# A minibinder against a Clostridiaceae polymerase nucleotidyl transferase domain-containing protein

Target sequence: MDRVKLSDCTLNLSNLKNIICIGTFGSYNEDCFDKNRSDIDIMILSIKELEWADELEIEDYLVRILQNHFQHDNIHLTFINGFVYPFGELLINSNDKIIILKEKYLDYILGYSTFKRDREYLEIIREENLKNLKEYRNGLL

Starting binder: MNALQMVDKVEEIVAVANEVVDDPEMSVDEMEEKLQEMIDIYNYIKRNADRDDPLVLYYYMPLMGIAMFEIGYVTFLIDEKKEALN

Modelled complex:
Amino acid sequence: MDRVKLSDCTLNLSNLKNIICIGTFGSYNEDCFDKNRSDIDIMILSIKELEWADELEIEDYLVRILQNHFQHDNIHLTFINGFVYPFGELLINSNDKIIILKEKYLDYILGYSTFKRDREYLEIIREENLKNLKEYRNGLL
Amino acid sequence: MNALQMVDKVEEIVAVANEVVDDPEMSVDEMEEKLQEMIDIYNYIKRNADRDDPLVLYYYMPLMGIAMFEIGYVTFLIDEKKEALN
Repeated sequence: MDRVKLSDCTLNLSNLKNIICIGTFGSYNEDCFDKNRSDIDIMILSIKELEWADELEIEDYLVRILQNHFQHDNIHLTFINGFVYPFGELLINSNDKIIILKEKYLDYILGYSTFKRDREYLEIIREENLKNLKEYRNGLL
Repeated sequence: MNALQMVDKVEEIVAVANEVVDDPEMSVDEMEEKLQEMIDIYNYIKRNADRDDPLVLYYYMPLMGIAMFEIGYVTFLIDEKKEALN
């Protein structure tokens, strides 16, 4: 018997503002899935970094709907925005997705291909991130 | 976990990433062990962040974004080394 597909789930799109797409990944897409031990891993791509409160609201909505849809309690959500390897690639290659904002999804695929190949760009982002991390520590003192 | 503790943990992820960055002779197997260590710390932060702390609410998303980026950066380096070995 084929597994229940995420793409067959009906979602209220008004609860999913700023979400480009949602997809399964990990063991649910593999033959090794074990209903008693495995989580169903869902990746959620947003247009922009979400405030944590907004993320929690989306999580509360989705977990309840997906637990019922899959008849499975262990639903794990991973939120990404921007190009995050390998999670971006896992989402792009997922065989079971709901695409909510089609044009943004196509933009993501094209941008991700460029991101993966451009080491200099990654190093620039990394330098800025590490600078910001120091600033966050200083702001907390 | 308060916000400063989250910064400490994200800095741990960065430190593990730097072990990979600073050792060009590191094997793919060892790089993958480091990647898994980073992922484990990331998940620990996610599970333990204090939802009731206003500073955690403010800093959670940018800190977790930095942690995610480091995981992606090491994954990129692993893929580069695998391609060079072919």

All structures and changes in binding described here are computed, not measured at the bench.

## Around target Trp52 and Arg119

Trial 1 makes Leu57→Asn/Gly65→Lys in the binder's third helix, and the modelled interaction gets stronger. Asn57 rests against target Trp52 as the leucine did, while Lys65 forms a salt bridge with target Glu49 where glycine had no lasting contact. The charge pair is a plausible cause, but neither substitution is tested alone. This design becomes the reference, on which subsequent trials build.

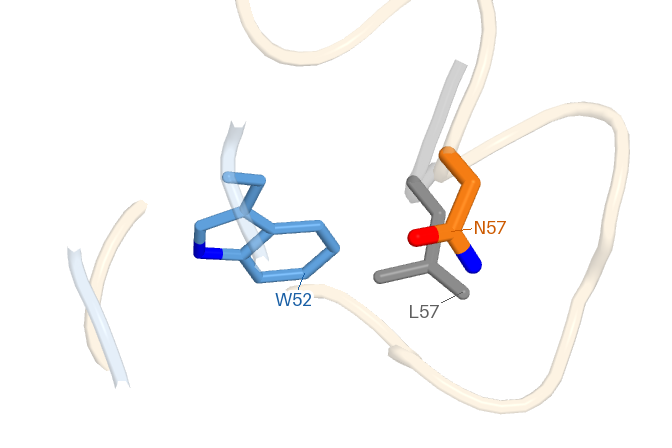
Leu57→Asn beside target Trp52, with the old side chain gray, the new one orange and the target blue. Only one of the repeated predictions is pictured each time, with dashes for its possible hydrogen bonds; only those that persist from model to model count as bonds in the text.

Trial 2, Glu80→Asp, is predicted to diminish binding and is dropped. The shorter acid still pairs with target Arg119, but binder Asp79 loses its hydrogen bond to target Tyr85, and binder Met61 leaves target Glu55. Keeping the salt bridge with less reach may pull the third helix out of position.

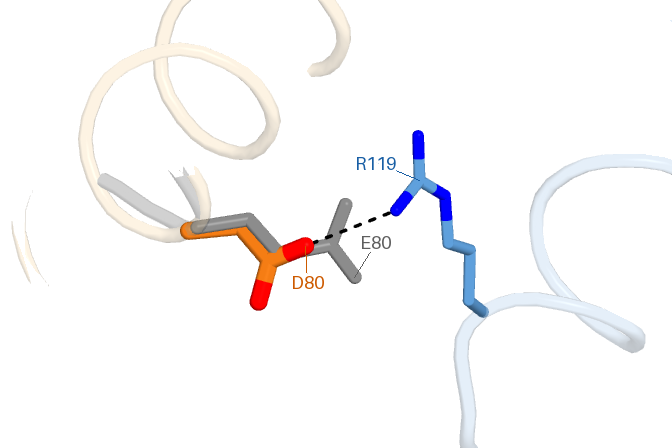
Glu80→Asp near target Arg119, with the old binder laid onto the new pose.

In trial 3, Lys46→Gln/Ala49→Lys weakens the modelled interaction. Lys46, in the second helix, had a salt bridge to target Glu59 and a hydrogen bond to the backbone of target Leu77; loop residue Ala49 lay against target Trp52. The binder now shifts, the new side chains only graze target Asp41 and Asp39, and binder Arg51 and Val56 come away from target Trp52. Lost charge or added bulk could be responsible, and neither substitution is kept.

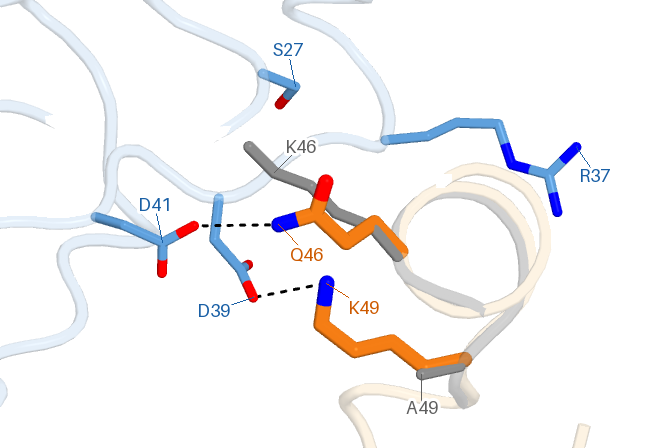
Lys46→Gln/Ala49→Lys near target Asp39 and Asp41, with the old binder laid onto the new pose.

Trial 4 tries Phe76→Ile in the third helix, and predicted binding falls. The ring lay among target Tyr85, Asp118, Arg119 and Leu122, whereas isoleucine meets only target Tyr85 and Lys116. Binder Tyr73, Thr75 and Asp79 also lose contacts, suggesting that a smaller, branched side chain cannot seat this end of the helix as well. Phe76 stays.

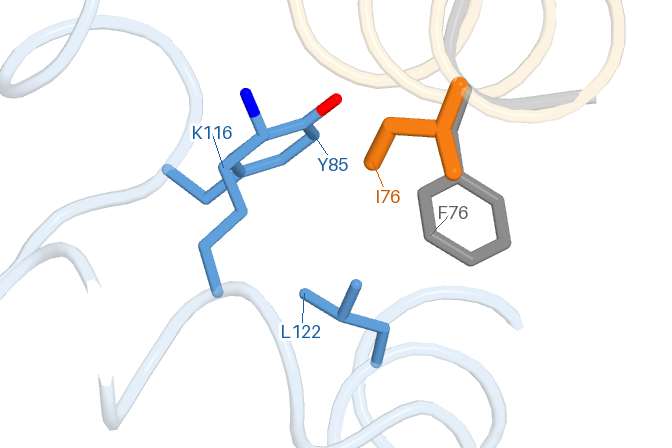
Phe76→Ile with target Tyr85, Lys116 and Leu122, the old binder overlaid on the new pose.

Trial 5, Arg51→Lys, is predicted to boost binding and joins the reference. At this loop position, both positively charged side chains lie against target Trp52 and Leu56, so the contacts do not explain the gain.

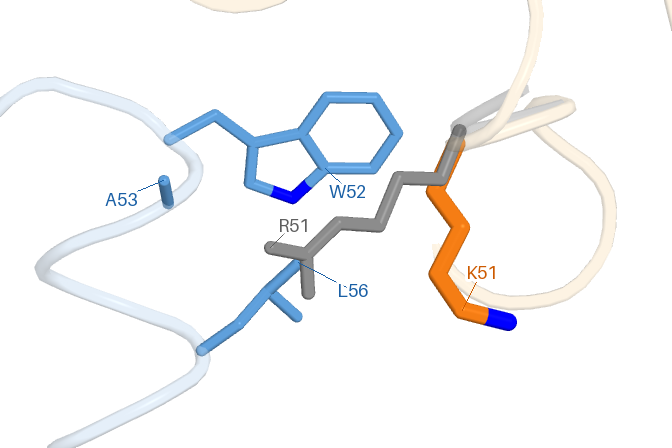
Arg51→Lys beside target Trp52, Ala53 and Leu56.

## Target Glu49 and the loop from Val84 to Phe87

With Met61→Val in trial 6, the modelled interaction strengthens. Methionine reached from the third helix to target Trp52 and Glu55. Valine keeps the tryptophan and meets target Glu49 and Glu51, while binder Lys65 settles against its salt-bridge partner. The compact side chain may fit this surface more closely, and it is carried forward.

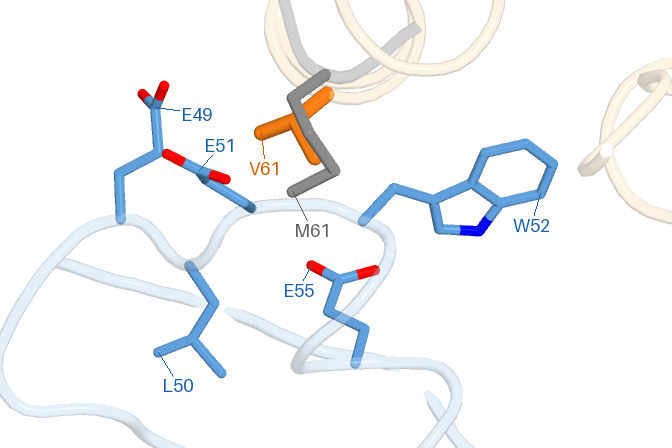
Met61→Val among target Glu49, Glu51, Trp52 and Glu55.

Trial 7 combines Asp8→Glu/Lys65→Tyr, and predicted binding drops sharply. Position 8, in the first helix, keeps its salt bridge to target Arg137. Tyr65 abandons target Glu49 for target Val84, Phe87 and Asn129, while binder Ala49 and Val61 lose target Trp52 and binder Thr75 loses target Pro86. The bulky ring looks the likelier cause, though this pair alone cannot show it. Both are discarded.

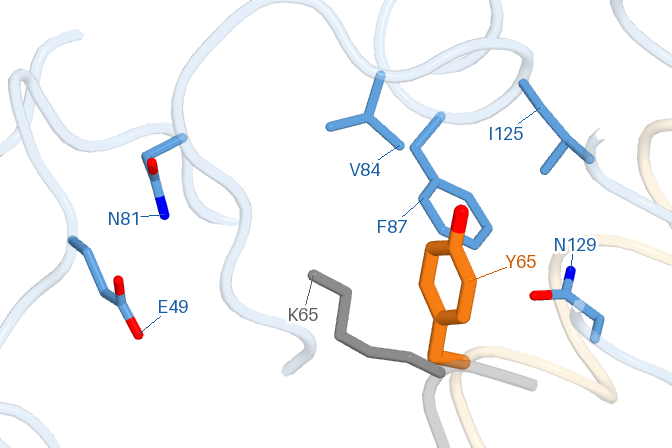
Lys65→Tyr with target Glu49, Val84, Phe87 and Asn129.

Met68→Glu, in trial 8, makes the modelled interaction far weaker and is rejected. Methionine, midway along the third helix, nestled against target Val84 and Phe87; glutamate finds no stable partner. The binder moves, losing contacts with target Trp52 and the Leu77 backbone. Burying a charge against this hydrophobic patch is probably too costly.

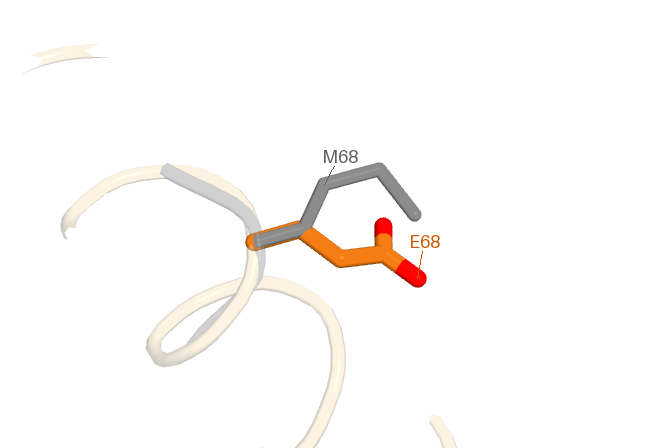
Met68→Glu with the old binder laid onto the new pose and no target residue close enough to draw.

Trial 9, Ile39→Val/Thr75→Phe, leaves predicted binding about level. In the second helix, valine gives up isoleucine's contact with target Phe33. In the third, phenylalanine keeps threonine's contact with target Pro86 and adds target Tyr85. The effects may cancel or both be small, and the reference stands.

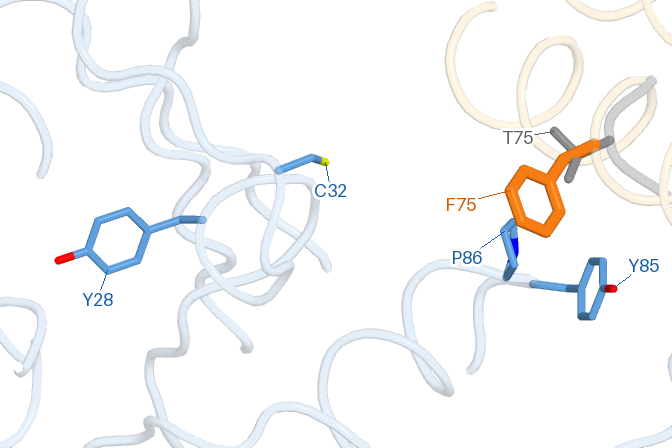
Thr75→Phe near target Tyr85 and Pro86.

## The target helix around Arg126

Trial 10 introduces Ile66→Val/Phe69→Tyr in the third helix and is predicted to boost binding. Val66 keeps target Leu133 but releases target Asn129 and Tyr136. The ring at 69 stays on target Ile125 and trades target Leu122 and Arg126 for Val84 and Asn129. Binder Leu4 and Lys65 also sit less snugly, so the contacts offer no clear reason for the gain. Both substitutions enter the reference, with neither credited alone.

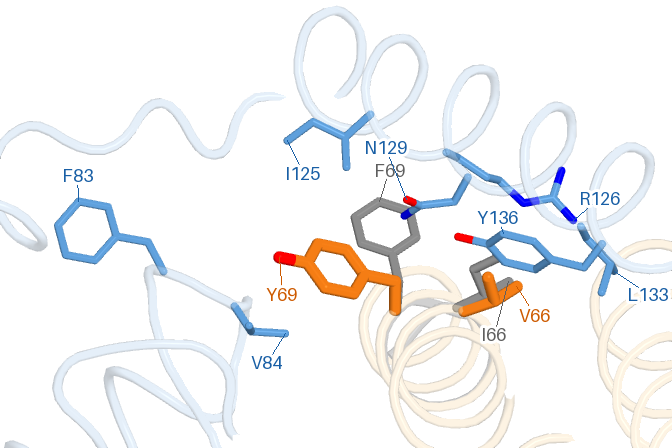
Ile66→Val/Phe69→Tyr with target Val84, Ile125, Asn129 and Leu133.

In trial 11, Ala17→Lys greatly weakens the modelled interaction. The small first-helix alanine only brushed target Arg126, but lysine brings a positive charge close to it. That arginine loses its hydrogen bond with binder Asn18 and its salt bridge with binder Glu70. Repulsion probably disrupts this polar network, and new contacts elsewhere do not compensate. Ala17 is retained.

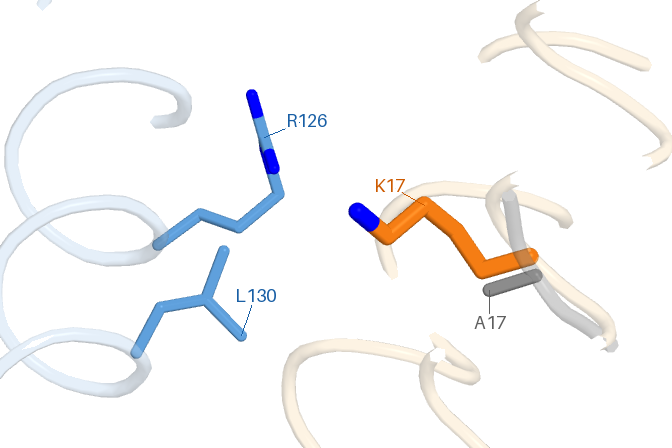
Ala17→Lys beside target Arg126 and Leu130.

## Target His76, Glu55 and the stretch around Arg137

Trial 12 tests Lys46→Tyr/Asp50→Tyr, with little change in predicted binding, and is not adopted. Tyr46 preserves the hydrogen bond to the backbone of target Leu77 and leans on target His76. Loop position 50 remains at the fringe of target Trp52. A positive charge at 46 therefore seems dispensable, which makes charge loss a less convincing explanation for trial 3.

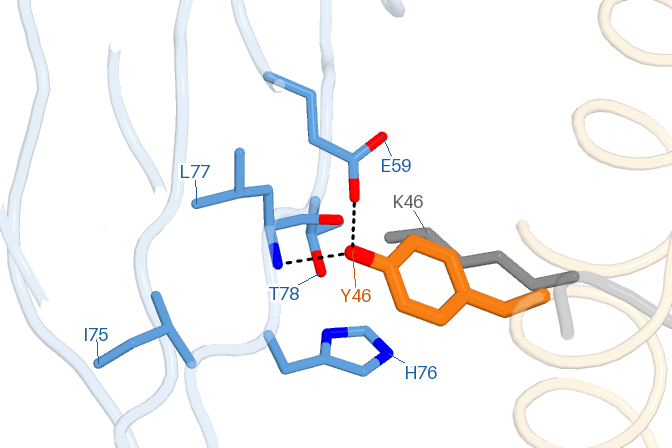
Lys46→Tyr with target Glu59, His76 and Leu77.

After Leu4→Glu/Val61→Lys in trial 13, the modelled interaction is about as strong as before. Glu4 turns a marginal first-helix contact into a salt bridge with target Arg137. Lys61 stays on target Trp52, pairs with target Glu55 and hydrogen-bonds to the backbone of target Leu50, while binder Lys65 loses its bridge to target Glu49. Position 61 apparently need not be small, and new charge pairs may simply offset the lost one. The reference is unchanged.

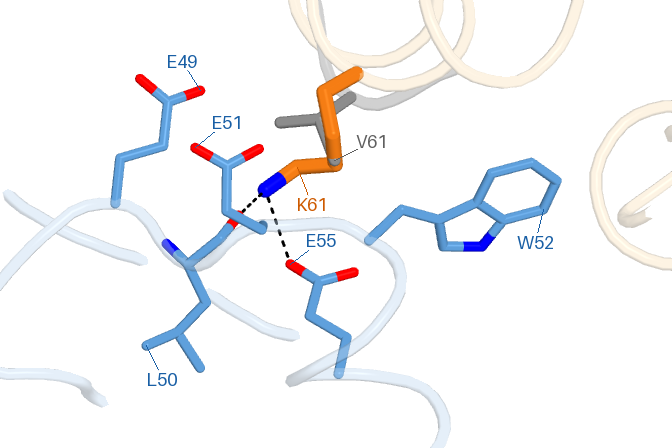
Val61→Lys among target Glu49, Leu50, Trp52 and Glu55.

Trial 14 takes Asp8→Glu alone, and predicted binding holds steady. The salt bridge to target Arg137 fades to a glancing contact at no evident cost. Although the reference has changed since trial 7, this points to Lys65→Tyr as the source of that loss. Asp8 stays.

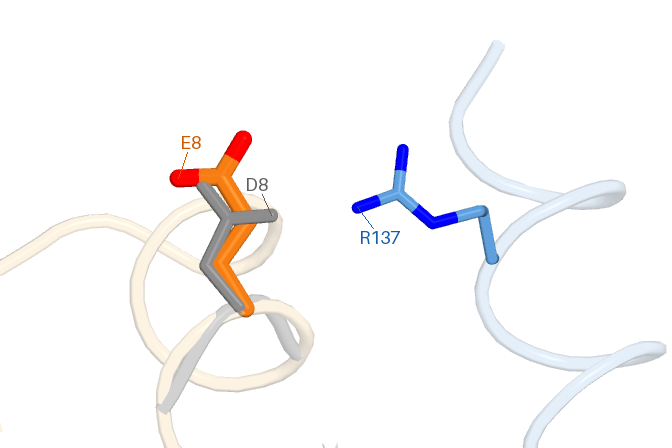
Asp8→Glu beside target Arg137.

Leu55→Val, in trial 15, makes no appreciable difference to the modelled interaction and is set aside. Leucine, at the start of the third helix, rested on target Leu140, which valine hardly reaches. This hydrophobic contact seems to contribute little.

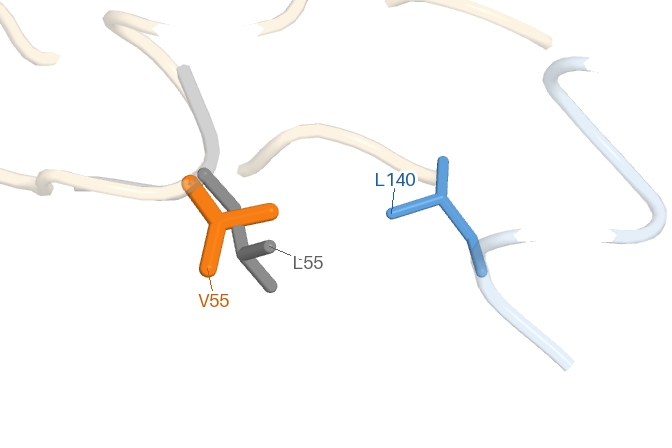
Leu55→Val beside target Leu140.

## Around target Phe87, Leu122 and Leu133

Trial 16 makes Met68→Leu/Tyr69→Phe, and predicted binding is essentially unchanged. Leu68 keeps target Phe87 and exchanges target Ile80 and Val84 for Thr78. Phe69 returns to target Leu122 and Arg126 while holding Ile125, and binder Val66 loses target Leu133. In this pairing, another hydrophobic residue seems acceptable at 68 and the hydroxyl at 69 unnecessary. Neither substitution is carried forward.

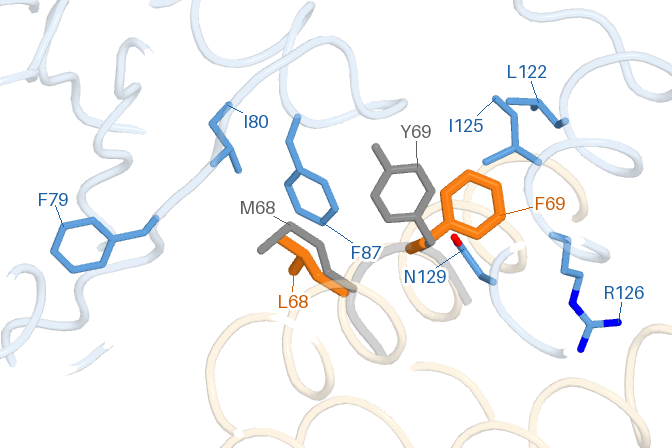
Met68→Leu/Tyr69→Phe with target Ile80, Phe87, Leu122, Ile125 and Arg126.

Trial 17, Val10→Ser/Phe76→Tyr, is predicted to diminish binding severely and is discarded. In the reference, first-helix Val10 touches target Leu133, and Phe76 sits among target Tyr85, Asp118, Arg119 and Leu122. The variant cannot be placed reliably on the target, so its contacts are unknown. Each substitution adds a hydroxyl to a nonpolar position, and either could be responsible.

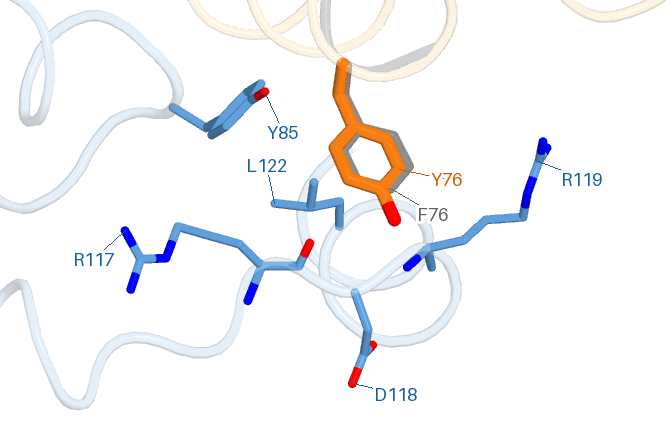
Phe76→Tyr near target Tyr85, Asp118, Arg119 and Leu122, with the variant laid onto the earlier design's pose.

## The whole interface

The best design is the reference from trial 10, carrying Arg51→Lys/Leu57→Asn/Met61→Val/Gly65→Lys/Ile66→Val/Phe69→Tyr. Its modelled interaction is far stronger than the starting binder's, and its interface is predicted with confidence.

Final binder: MNALQMVDKVEEIVAVANEVVDDPEMSVDEMEEKLQEMIDIYNYIKRNADKDDPLVNYYYVPLMKVAMYEIGYVTFLIDEKKEALN

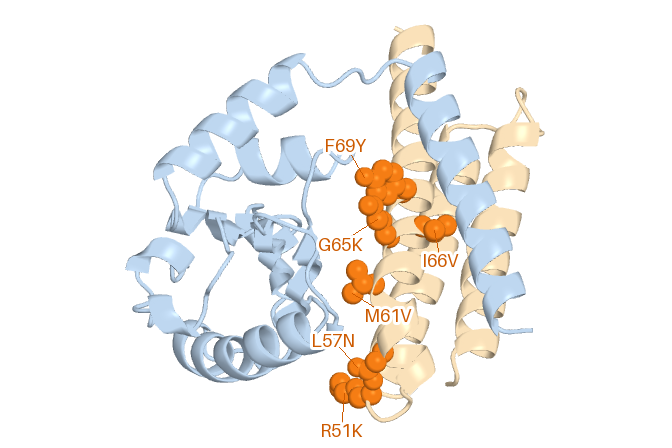
The final complex, with the target pale blue, the binder pale orange and side chains that differ from the start as orange spheres.

The predictions favor a binder whose third helix carries most of the interface. It offers a hydrophobic side chain at 68 to target Phe87, an aromatic ring at 69 to target Ile125, and phenylalanine at 76 between target Tyr85 and Leu122. Val66 and Tyr69 are favored as a pair, and glutamate at 80 suits target Arg119 better than aspartate.

Around target Trp52, the favored binder has Ala49, Lys51, Asn57 and Val61, with Lys65 facing target Glu49. Along the first helix, it keeps nonpolar Val10 against target Leu133 and a small, neutral residue at 17, leaving target Arg126 to binder Asn18 and Glu70.

The predictions argue against an acid at 68, a positive charge at 17, isoleucine at 76 and probably tyrosine at 65, as well as the pairs Lys46→Gln/Ala49→Lys and Val10→Ser/Phe76→Tyr. Added contacts at binder positions 4, 46 and 75 bring no predicted gain in the combinations tried.